Substitutions in a nanobody directed at a Shewanella DUF413 domain-containing protein

The site on this Shewanella DUF413 domain-containing protein posed a mixed chemical problem. Its helices and loops presented nonpolar side chains beside charged groups and exposed backbone, so a binder had to cover the former without leaving the latter buried and unpaired.

Target sequence: MSNLKFRLSASHFYDDANFPRGFNRCGEFTRVQAELLTLYGLNMRALAAGMLLAENEEEQHFINVVNGIEAANTLIEFTWLKYMSLVTTPKRFFSLSGERNLSKQPALMPSSEY

Starting nanobody (VHH) sequence: QVQLVEYGGGSVQAGGYLRLSCVASGSNSIIDTMGWYRQAPGKERELVASILINGRTQYADSVKGRFTISRDNAKNTVYLQMNSLKPEDTAVYYCAAMLARGYNGPYWGQGTQVTVSS

The two are predicted to dock like this:
Amino acid sequence: MSNLKFRLSASHFYDDANFPRGFNRCGEFTRVQAELLTLYGLNMRALAAGMLLAENEEEQHFINVVNGIEAANTLIEFTWLKYMSLVTTPKRFFSLSGERNLSKQPALMPSSEY
Amino acid sequence: QVQLVEYGGGSVQAGGYLRLSCVASGSNSIIDTMGWYRQAPGKERELVASILINGRTQYADSVKGRFTISRDNAKNTVYLQMNSLKPEDTAVYYCAAMLARGYNGPYWGQGTQVTVSS
Repeated sequence: MSNLKFRLSASHFYDDANFPRGFNRCGEFTRVQAELLTLYGLNMRALAAGMLLAENEEEQHFINVVNGIEAANTLIEFTWLKYMSLVTTPKRFFSLSGERNLSKQPALMPSSEY
Repeated sequence: QVQLVEYGGGSVQAGGYLRLSCVASGSNSIIDTMGWYRQAPGKERELVASILINGRTQYADSVKGRFTISRDNAKNTVYLQMNSLKPEDTAVYYCAAMLARGYNGPYWGQGTQVTVSS
């Protein structure tokens, strides 16, 4: 991560409601992607929400990708888009129904039992 | 659930100053980012300034050198000192906040009117 121009967040990003075992143990992210979310996730979110201005081209490209102006081409961008898709698309727990059972414990559910 | 209330808006002559404050309440979580946005009639809402929990700040180019954002983490309060005000600073100013955890937010205040007459 030392050669990234993307700014480190002031503190670690965590989302226990959607990922009760953390990003690294949910099956959706590689170890590197989980680390990117943890170290950069607050700034990713702030840039995406327009609460932080880009200071460099990497951050500006990230904003453009989030706004649908440009295609994603960095691991940070792919990671954030995946995170947003997982947290903005609530999933019902389907283990009782049996249909579309990708995982009986989908990492997207707010409960740790999932 | 965070509630934000802005204070300090009003009318002032060009070249004057105002100080806005915004108090956040109802949060059990740490607020990472607080900021000020403004919306003039017929324009889109724009970021004016933001401040992170570690004190790091950013400003829109149009207000750099004139406006100063600061925060009091113990009171969950953000301030905007507005100096050398110009008529183009006339807008409704909104406070915003994002929590340090999860995807929820941003949370918005109701806004406070700032009017700068020439």

All structures and effects on binding were computed, not measured. Residues are numbered sequentially along each chain, not by an antibody scheme, and every substitution was in the binder.

In the starting model, binder Thr33, Tyr37, Leu47, Ala96, Met98 and Pro106 surrounded target Met51. CDR2 lay against target Arg7, Ala10 and the stretch from Met51 to Glu55, while CDR3 reached target Tyr14, Asp16, Arg45 and Tyr83. Each design was compared with the parent sequence, meaning the best obtained up to that point.

(1) The first design carried p.Gln58Ile/p.Arg101Tyr, and its predicted affinity was greatly lowered. Binder Gln58 had hydrogen-bonded to target Glu55 and the Leu53 backbone, while binder Arg101 had rested on target Tyr14 and formed a salt bridge with Asp16. The variant could not be placed reliably. Isoleucine cannot form side-chain hydrogen bonds and tyrosine lacks the positive charge, so either loss may have contributed.

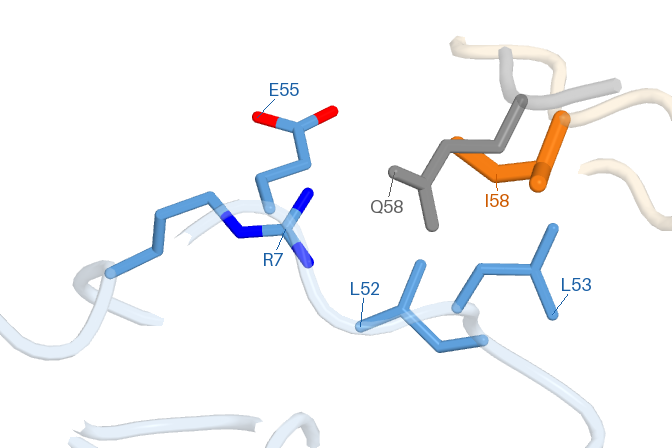
Binder p.Gln58Ile is shown with target Arg7, Leu52, Leu53 and Glu55, with the old side chain gray, the new one orange and target residues blue. These views use one predicted model apiece and draw its polar contacts as dashes; the text goes by what most predictions agree on, which may be fewer bonds.

(2) The outcome of p.Asn54Leu/p.Pro106Glu was a predicted destabilization of the complex. Binder Asn54 in CDR2 had contacted target Ala10, and binder Pro106 in CDR3 had lain against target Ala49 and Met51. No dependable binding geometry emerged. Placing a charge beside nonpolar residues may have been costly in this background, but the substitutions were not separated.

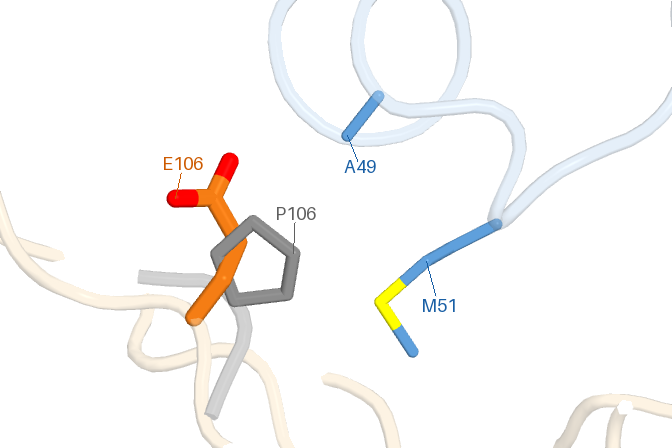
Binder p.Pro106Glu is overlaid on the parent's pose beside target Ala49 and Met51.

(3) Once p.Gln58Asn/p.Gly102Pro was in the sequence, predicted affinity was lower. The backbone of binder Gly102 had hydrogen-bonded to target Arg45 and the Tyr14 backbone. Proline lacks an amide hydrogen and restricts loop shape, which could have disrupted that pairing. The variant's position was uncertain, however, and shortening binder Gln58 might also have mattered.

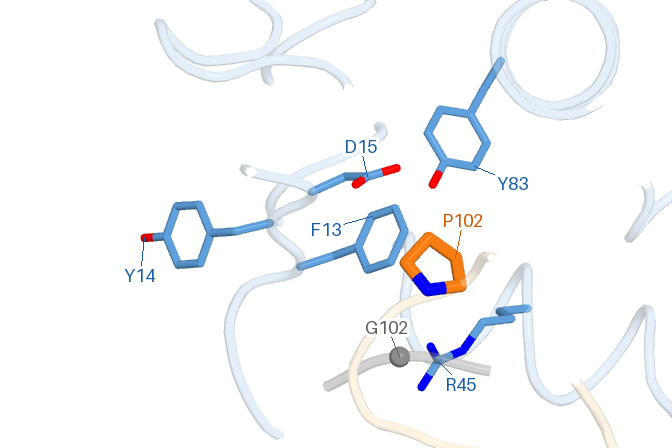
Binder p.Gly102Pro is shown with target Phe13, Tyr14, Asp15, Arg45 and Tyr83.

(4) The substitution p.Met98Asp rendered the nanobody less potent in predicted binding. Binder Met98 in CDR3 had nestled against target Arg45, Ala49 and Met51. The new contacts could not be assigned, but a short carboxylate probably suited this largely nonpolar patch poorly, despite the nearby arginine.

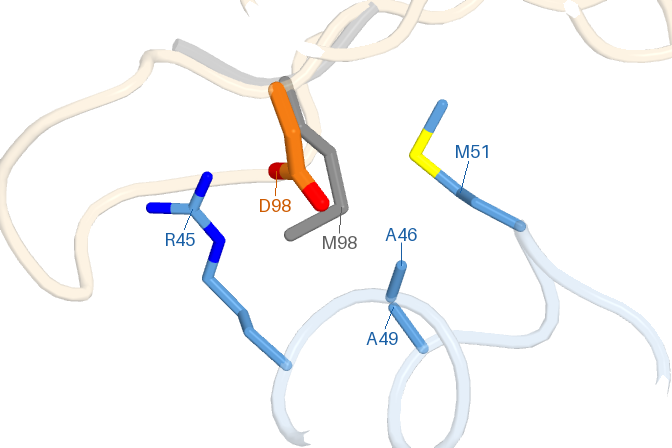
Binder p.Met98Asp is shown with target Arg45, Ala46, Ala49 and Met51.

(5) Once p.Met98Tyr/p.Asn104Tyr was introduced, the nanobody became a weaker binder in the prediction. Binder Asn104 had only grazed target Arg45, whereas Met98 had been well seated in the interface. A rigid ring may have fitted less well than flexible methionine, although no trustworthy complex was obtained and either tyrosine could have been responsible.

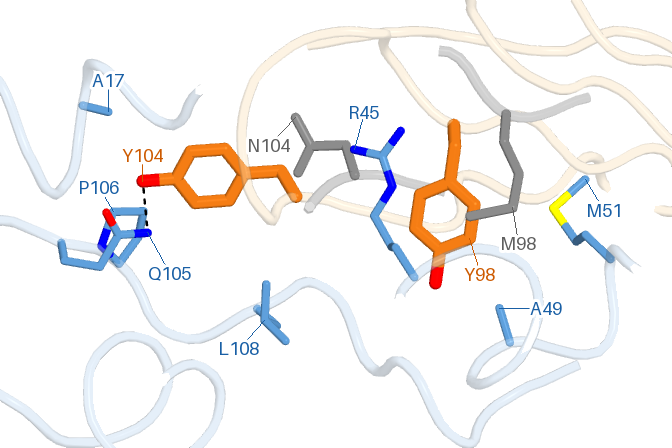
Binder p.Met98Tyr/p.Asn104Tyr is shown with target residues including Arg45, Ala49 and Met51.

(6) The finding for p.Leu99Ala was that it left the predicted interaction about the same. Binder residue 99 hydrogen-bonded to target Arg45 through its backbone both before and after, which plausibly explained the tolerance for a smaller side chain here. The starting nanobody remained the parent sequence.

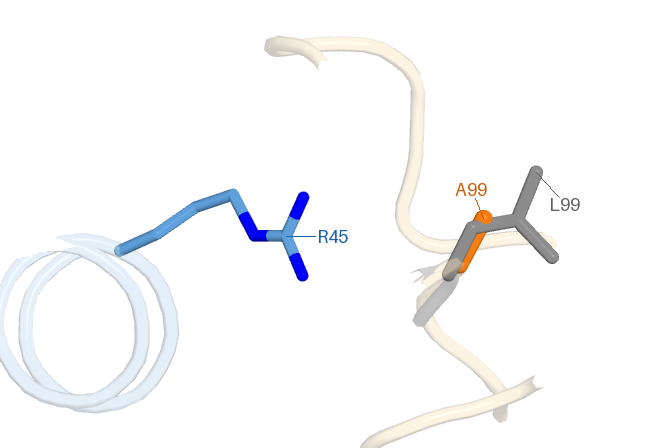
Binder p.Leu99Ala is shown with target Arg45.

(7) The next design carried p.Thr33Phe/p.Leu52Asp, and its predicted affinity was raised. In CDR1, binder Thr33 had contacted target Met51, whereas Phe33 covered target Ala46, Met51 and Leu52. In CDR2, binder Leu52 had lacked a consistent partner, and Asp52 just reached target Ala10. Binder Gln58 lost its hydrogen bonds to target Leu53 and Glu55. Broader nonpolar coverage by the ring may have outweighed that loss, but the aspartate could also have contributed. Both substitutions were carried forward.

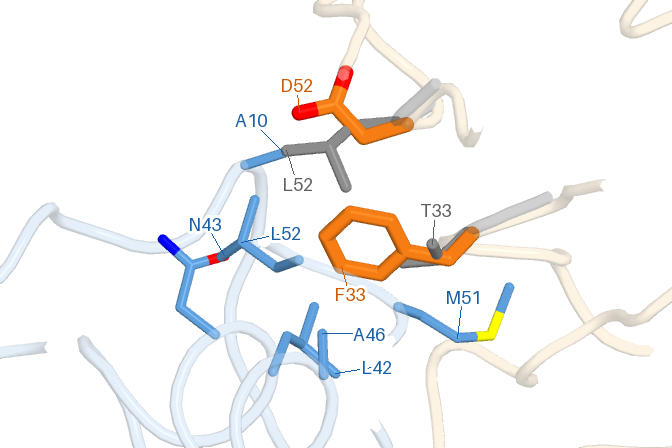
Binder p.Thr33Phe/p.Leu52Asp is shown with target residues including Ala10, Ala46, Met51 and Leu52.

(8) The outcome of p.Gln58Asn/p.Pro106Glu was a predicted stabilization of the complex. Binder Gln58 had leaned on target Leu52, while Asn58 only skimmed target Arg7, Leu52 and Leu53. Binder Pro106 had by now been marginal to target Ala49 and Met51, and Glu106 merely brushed Ala49. These contacts did not explain the gain. Both substitutions had appeared in unfavorable pairs, but the interactions they would have endangered had since faded, perhaps reducing their cost. Both entered the parent sequence.

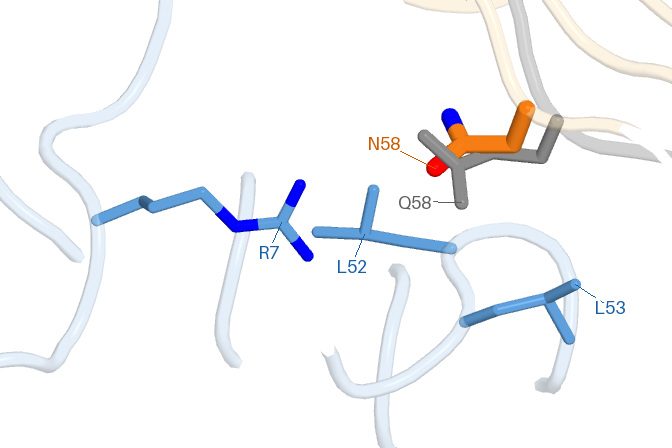
Binder p.Gln58Asn is shown with target Arg7, Leu52 and Leu53.

(9) Once p.Asn54Leu was in the sequence, predicted affinity was higher. Binder Asn54 had touched target Ala10 and hydrogen-bonded to its backbone, and Leu54 kept only the packing. Leucine may have been the better neighbor for a methyl group, since it costs less to desolvate than an amide. The substitution was retained, so the parent sequence now held both changes from design 2, suggesting that their effect depended on the surrounding residues.

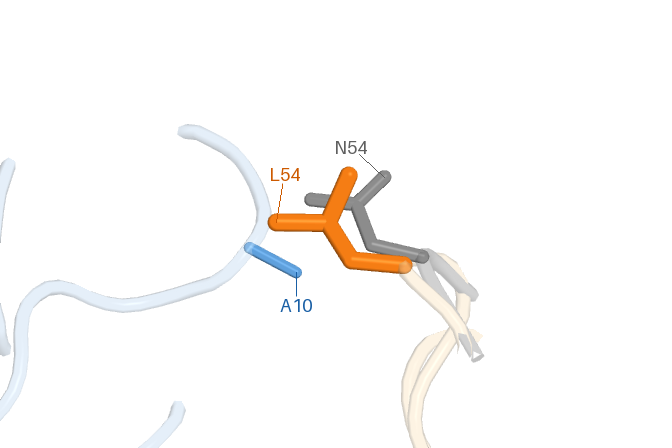
Binder p.Asn54Leu is shown with target Ala10.

(10) The pair p.Asp52Lys/p.Arg56Trp rendered the nanobody far less potent in predicted binding. Binder Asp52 had lain at the edge of target Ala10, and binder Arg56 had hydrogen-bonded to the backbone of target Leu8. The variant had no reliable placement. Reversing one CDR2 charge and exchanging another for a bulky ring could each have disturbed this loop.

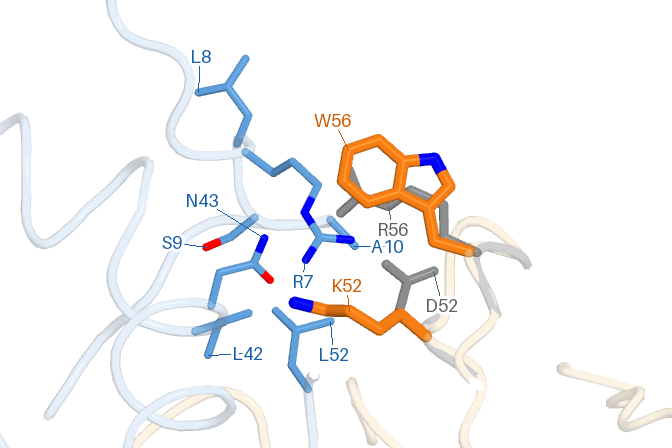
Binder p.Asp52Lys/p.Arg56Trp is overlaid on the parent's pose near target Arg7, Leu8, Ser9 and Ala10.

(11) Once p.Met98Leu was introduced, the nanobody became a weaker predicted binder. Binder Met98 had spanned target Arg45, Ala46, Ala49 and Met51, while Leu98 retained only Ala46 and Met51. New hydrogen bonds from binder Tyr37 to the backbone of target Ala49, Gly50 and Met51 did not compensate. Hydrophobicity alone thus seemed insufficient without methionine's unbranched reach.

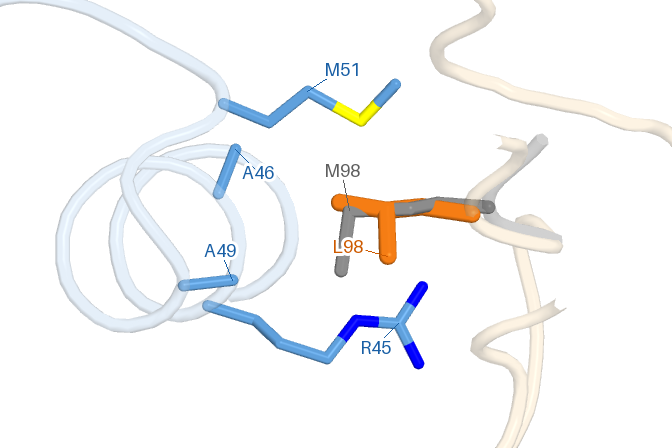
Binder p.Met98Leu is shown with target Arg45, Ala46, Ala49 and Met51.

(12) The main point about p.Arg56Asn was that it weakened the modelled interaction. The hydrogen bond from binder Arg56 to the target Leu8 backbone disappeared, and Asn56 found no lasting contact, probably because it was too short. A new bond from the binder Tyr103 backbone to target Tyr83 did not make up the difference.

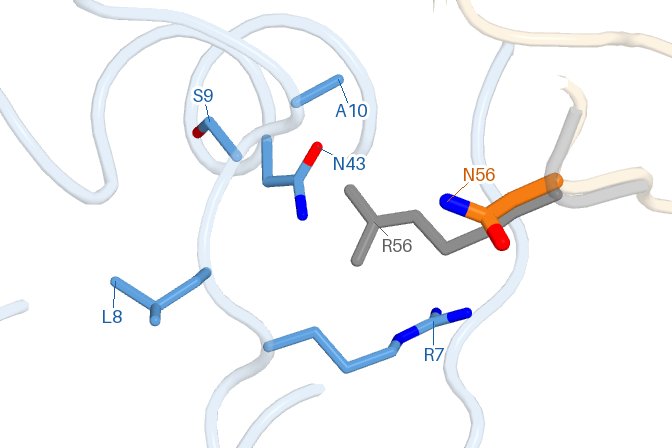
Binder p.Arg56Asn is shown with target Arg7, Leu8, Ser9, Ala10 and Asn43.

(13) Another design carried p.Met98Leu/p.Leu99Ala, and its predicted affinity was greatly lowered. Binder Leu98 again lost the packing against target Arg45 and Ala49, while binder Ala99 kept its backbone bond to Arg45 and binder Tyr103 gained one to target Tyr83. The decline exceeded that of p.Met98Leu alone, for reasons the contacts did not reveal. Binder Leu99 may have helped support the loop once its neighbor changed.

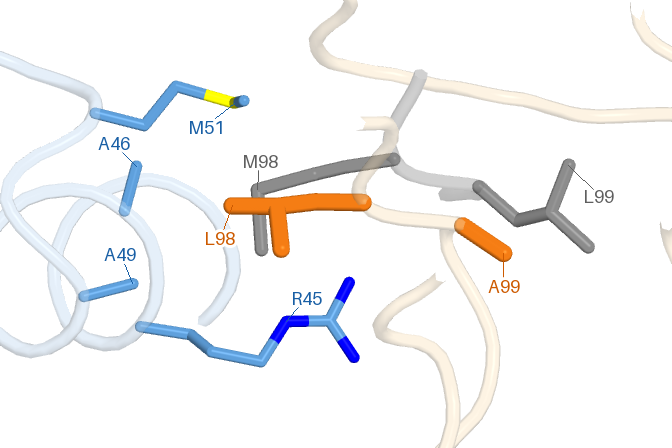
Binder p.Met98Leu/p.Leu99Ala is shown with target Arg45, Ala46, Ala49 and Met51.

(14) The outcome of p.Ala100Gly was a complex of essentially unchanged predicted stability. Binder Ala100 had made only glancing contacts with target Ser11 through Tyr14, Leu42 and Arg45. Gly100 still brushed His12, Leu42 and Arg45, and the binder Arg101 backbone gained a hydrogen bond to target Arg45. The methyl group apparently mattered little on balance, and the substitution was not kept.

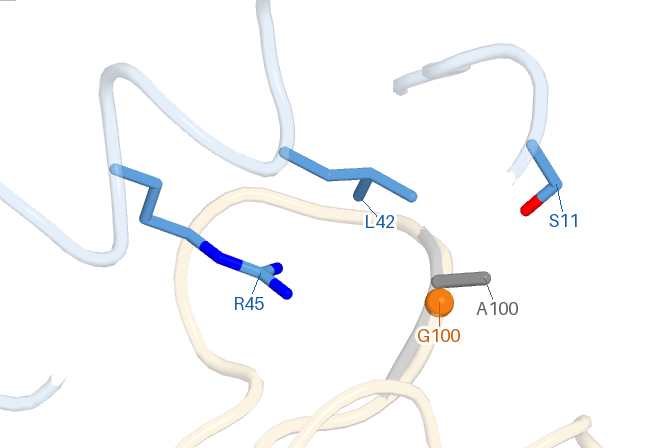
Binder p.Ala100Gly is shown with target Ser11, Leu42 and Arg45.

(15) Once p.Asp52Val was in the sequence, predicted affinity was far lower. Binder Asp52 had scarcely contacted target Ala10, yet the valine variant could not be positioned with confidence. Direct contacts did not account for so large an effect. Aspartate may have maintained the shape or charge balance of CDR2.

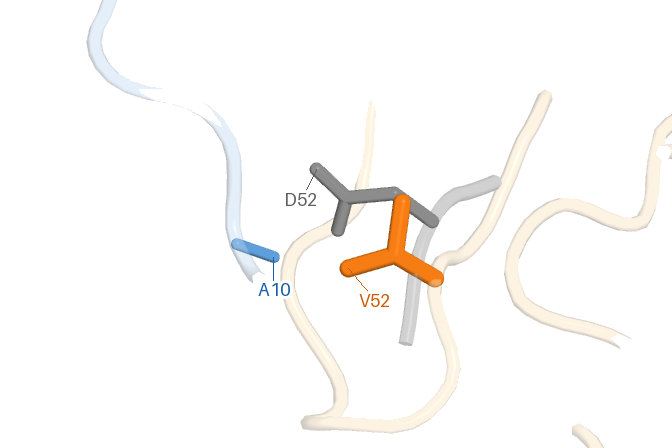
Binder p.Asp52Val is shown with target Ala10.

(16) The pair p.Asp52Leu/p.Glu106Gln rendered the nanobody much less potent in modelled binding. It restored the original leucine near target Ala10 and neutralized binder Glu106 at the fringe of target Ala49 and Met51, leaving the bound arrangement uncertain. The result was consistent with a preference for aspartate at binder position 52, although an effect of Gln106 could not be excluded.

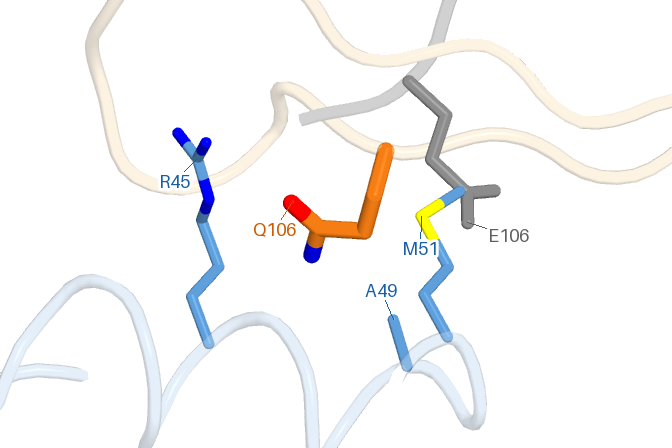
Binder p.Glu106Gln is shown with target Arg45, Ala49 and Met51.

(17) Once p.Asp32Phe/p.Phe33Met was introduced, the nanobody was predicted to bind more weakly. Binder Phe32 kept the aspartate's contact with target Leu42 and added Ala10, while binder Met33 met target Ala46, Met51 and Leu52, as the ring had. The contacts therefore offered no clear cause. Loss of either the charge at position 32 or the rigid aromatic surface at 33 may have been responsible.

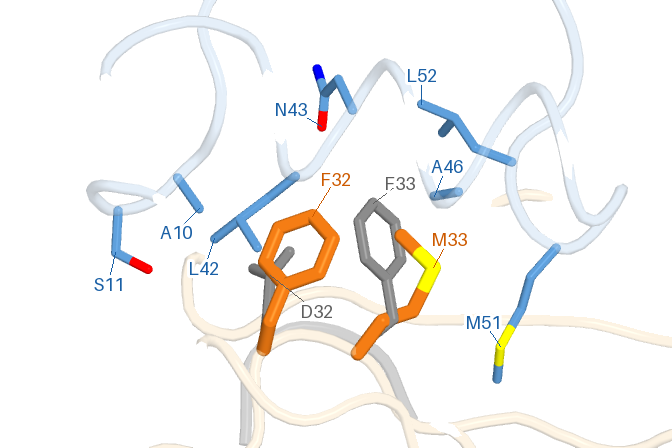
Binder p.Asp32Phe/p.Phe33Met is shown with target residues including Ala10, Leu42, Ala46, Met51 and Leu52.

The best sequence overall was design 9, carrying p.Thr33Phe/p.Leu52Asp/p.Asn54Leu/p.Gln58Asn/p.Pro106Glu. Its predicted binding was far better than that of the starting nanobody, and its interface was modelled with confidence.

Final sequence: QVQLVEYGGGSVQAGGYLRLSCVASGSNSIIDFMGWYRQAPGKERELVASIDILGRTNYADSVKGRFTISRDNAKNTVYLQMNSLKPEDTAVYYCAAMLARGYNGEYWGQGTQVTVSS

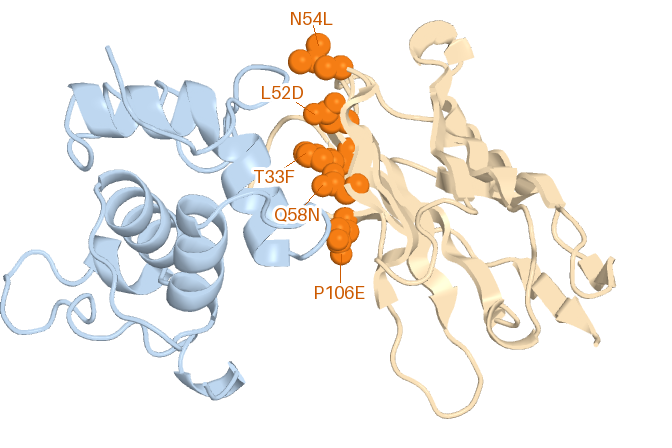
The whole final complex is shown with the target pale blue, the binder pale orange and the side chains that differ from the start as orange spheres.

Taken together, the predictions favored nonpolar coverage of target Met51 and its neighbors, supplied by aromatic Phe33, framework Leu47 and long, flexible Met98 of the binder. Further out, binder Leu54 covered target Ala10, binder Asp32 met target Leu42, and binder Tyr103 lay along target Tyr83, Met84, Val87 and Thr88. Of these, Leu47 and Tyr103 were never varied.

The favored polar contacts relied heavily on backbone groups. Binder Ser50 and the long Arg56 bonded to the backbones of target Met51 and Leu8, respectively. The binder backbone at Leu99 and Gly102 engaged target Arg45, with Gly102 also pairing with target Tyr14, and binder Arg101 formed a salt bridge with target Asp16. The predictions also favored binder Asp52 and, as a pair, Asn58 and Glu106, despite their limited contact.

The predictions argued against aspartate or leucine at binder position 98, a short amide at 56 and valine at 52. Other replacements of Asp52, tyrosine at 98, proline at 102 and loss of Arg101, Asp32 or Phe33 also appeared best avoided, although that evidence came only from paired substitutions.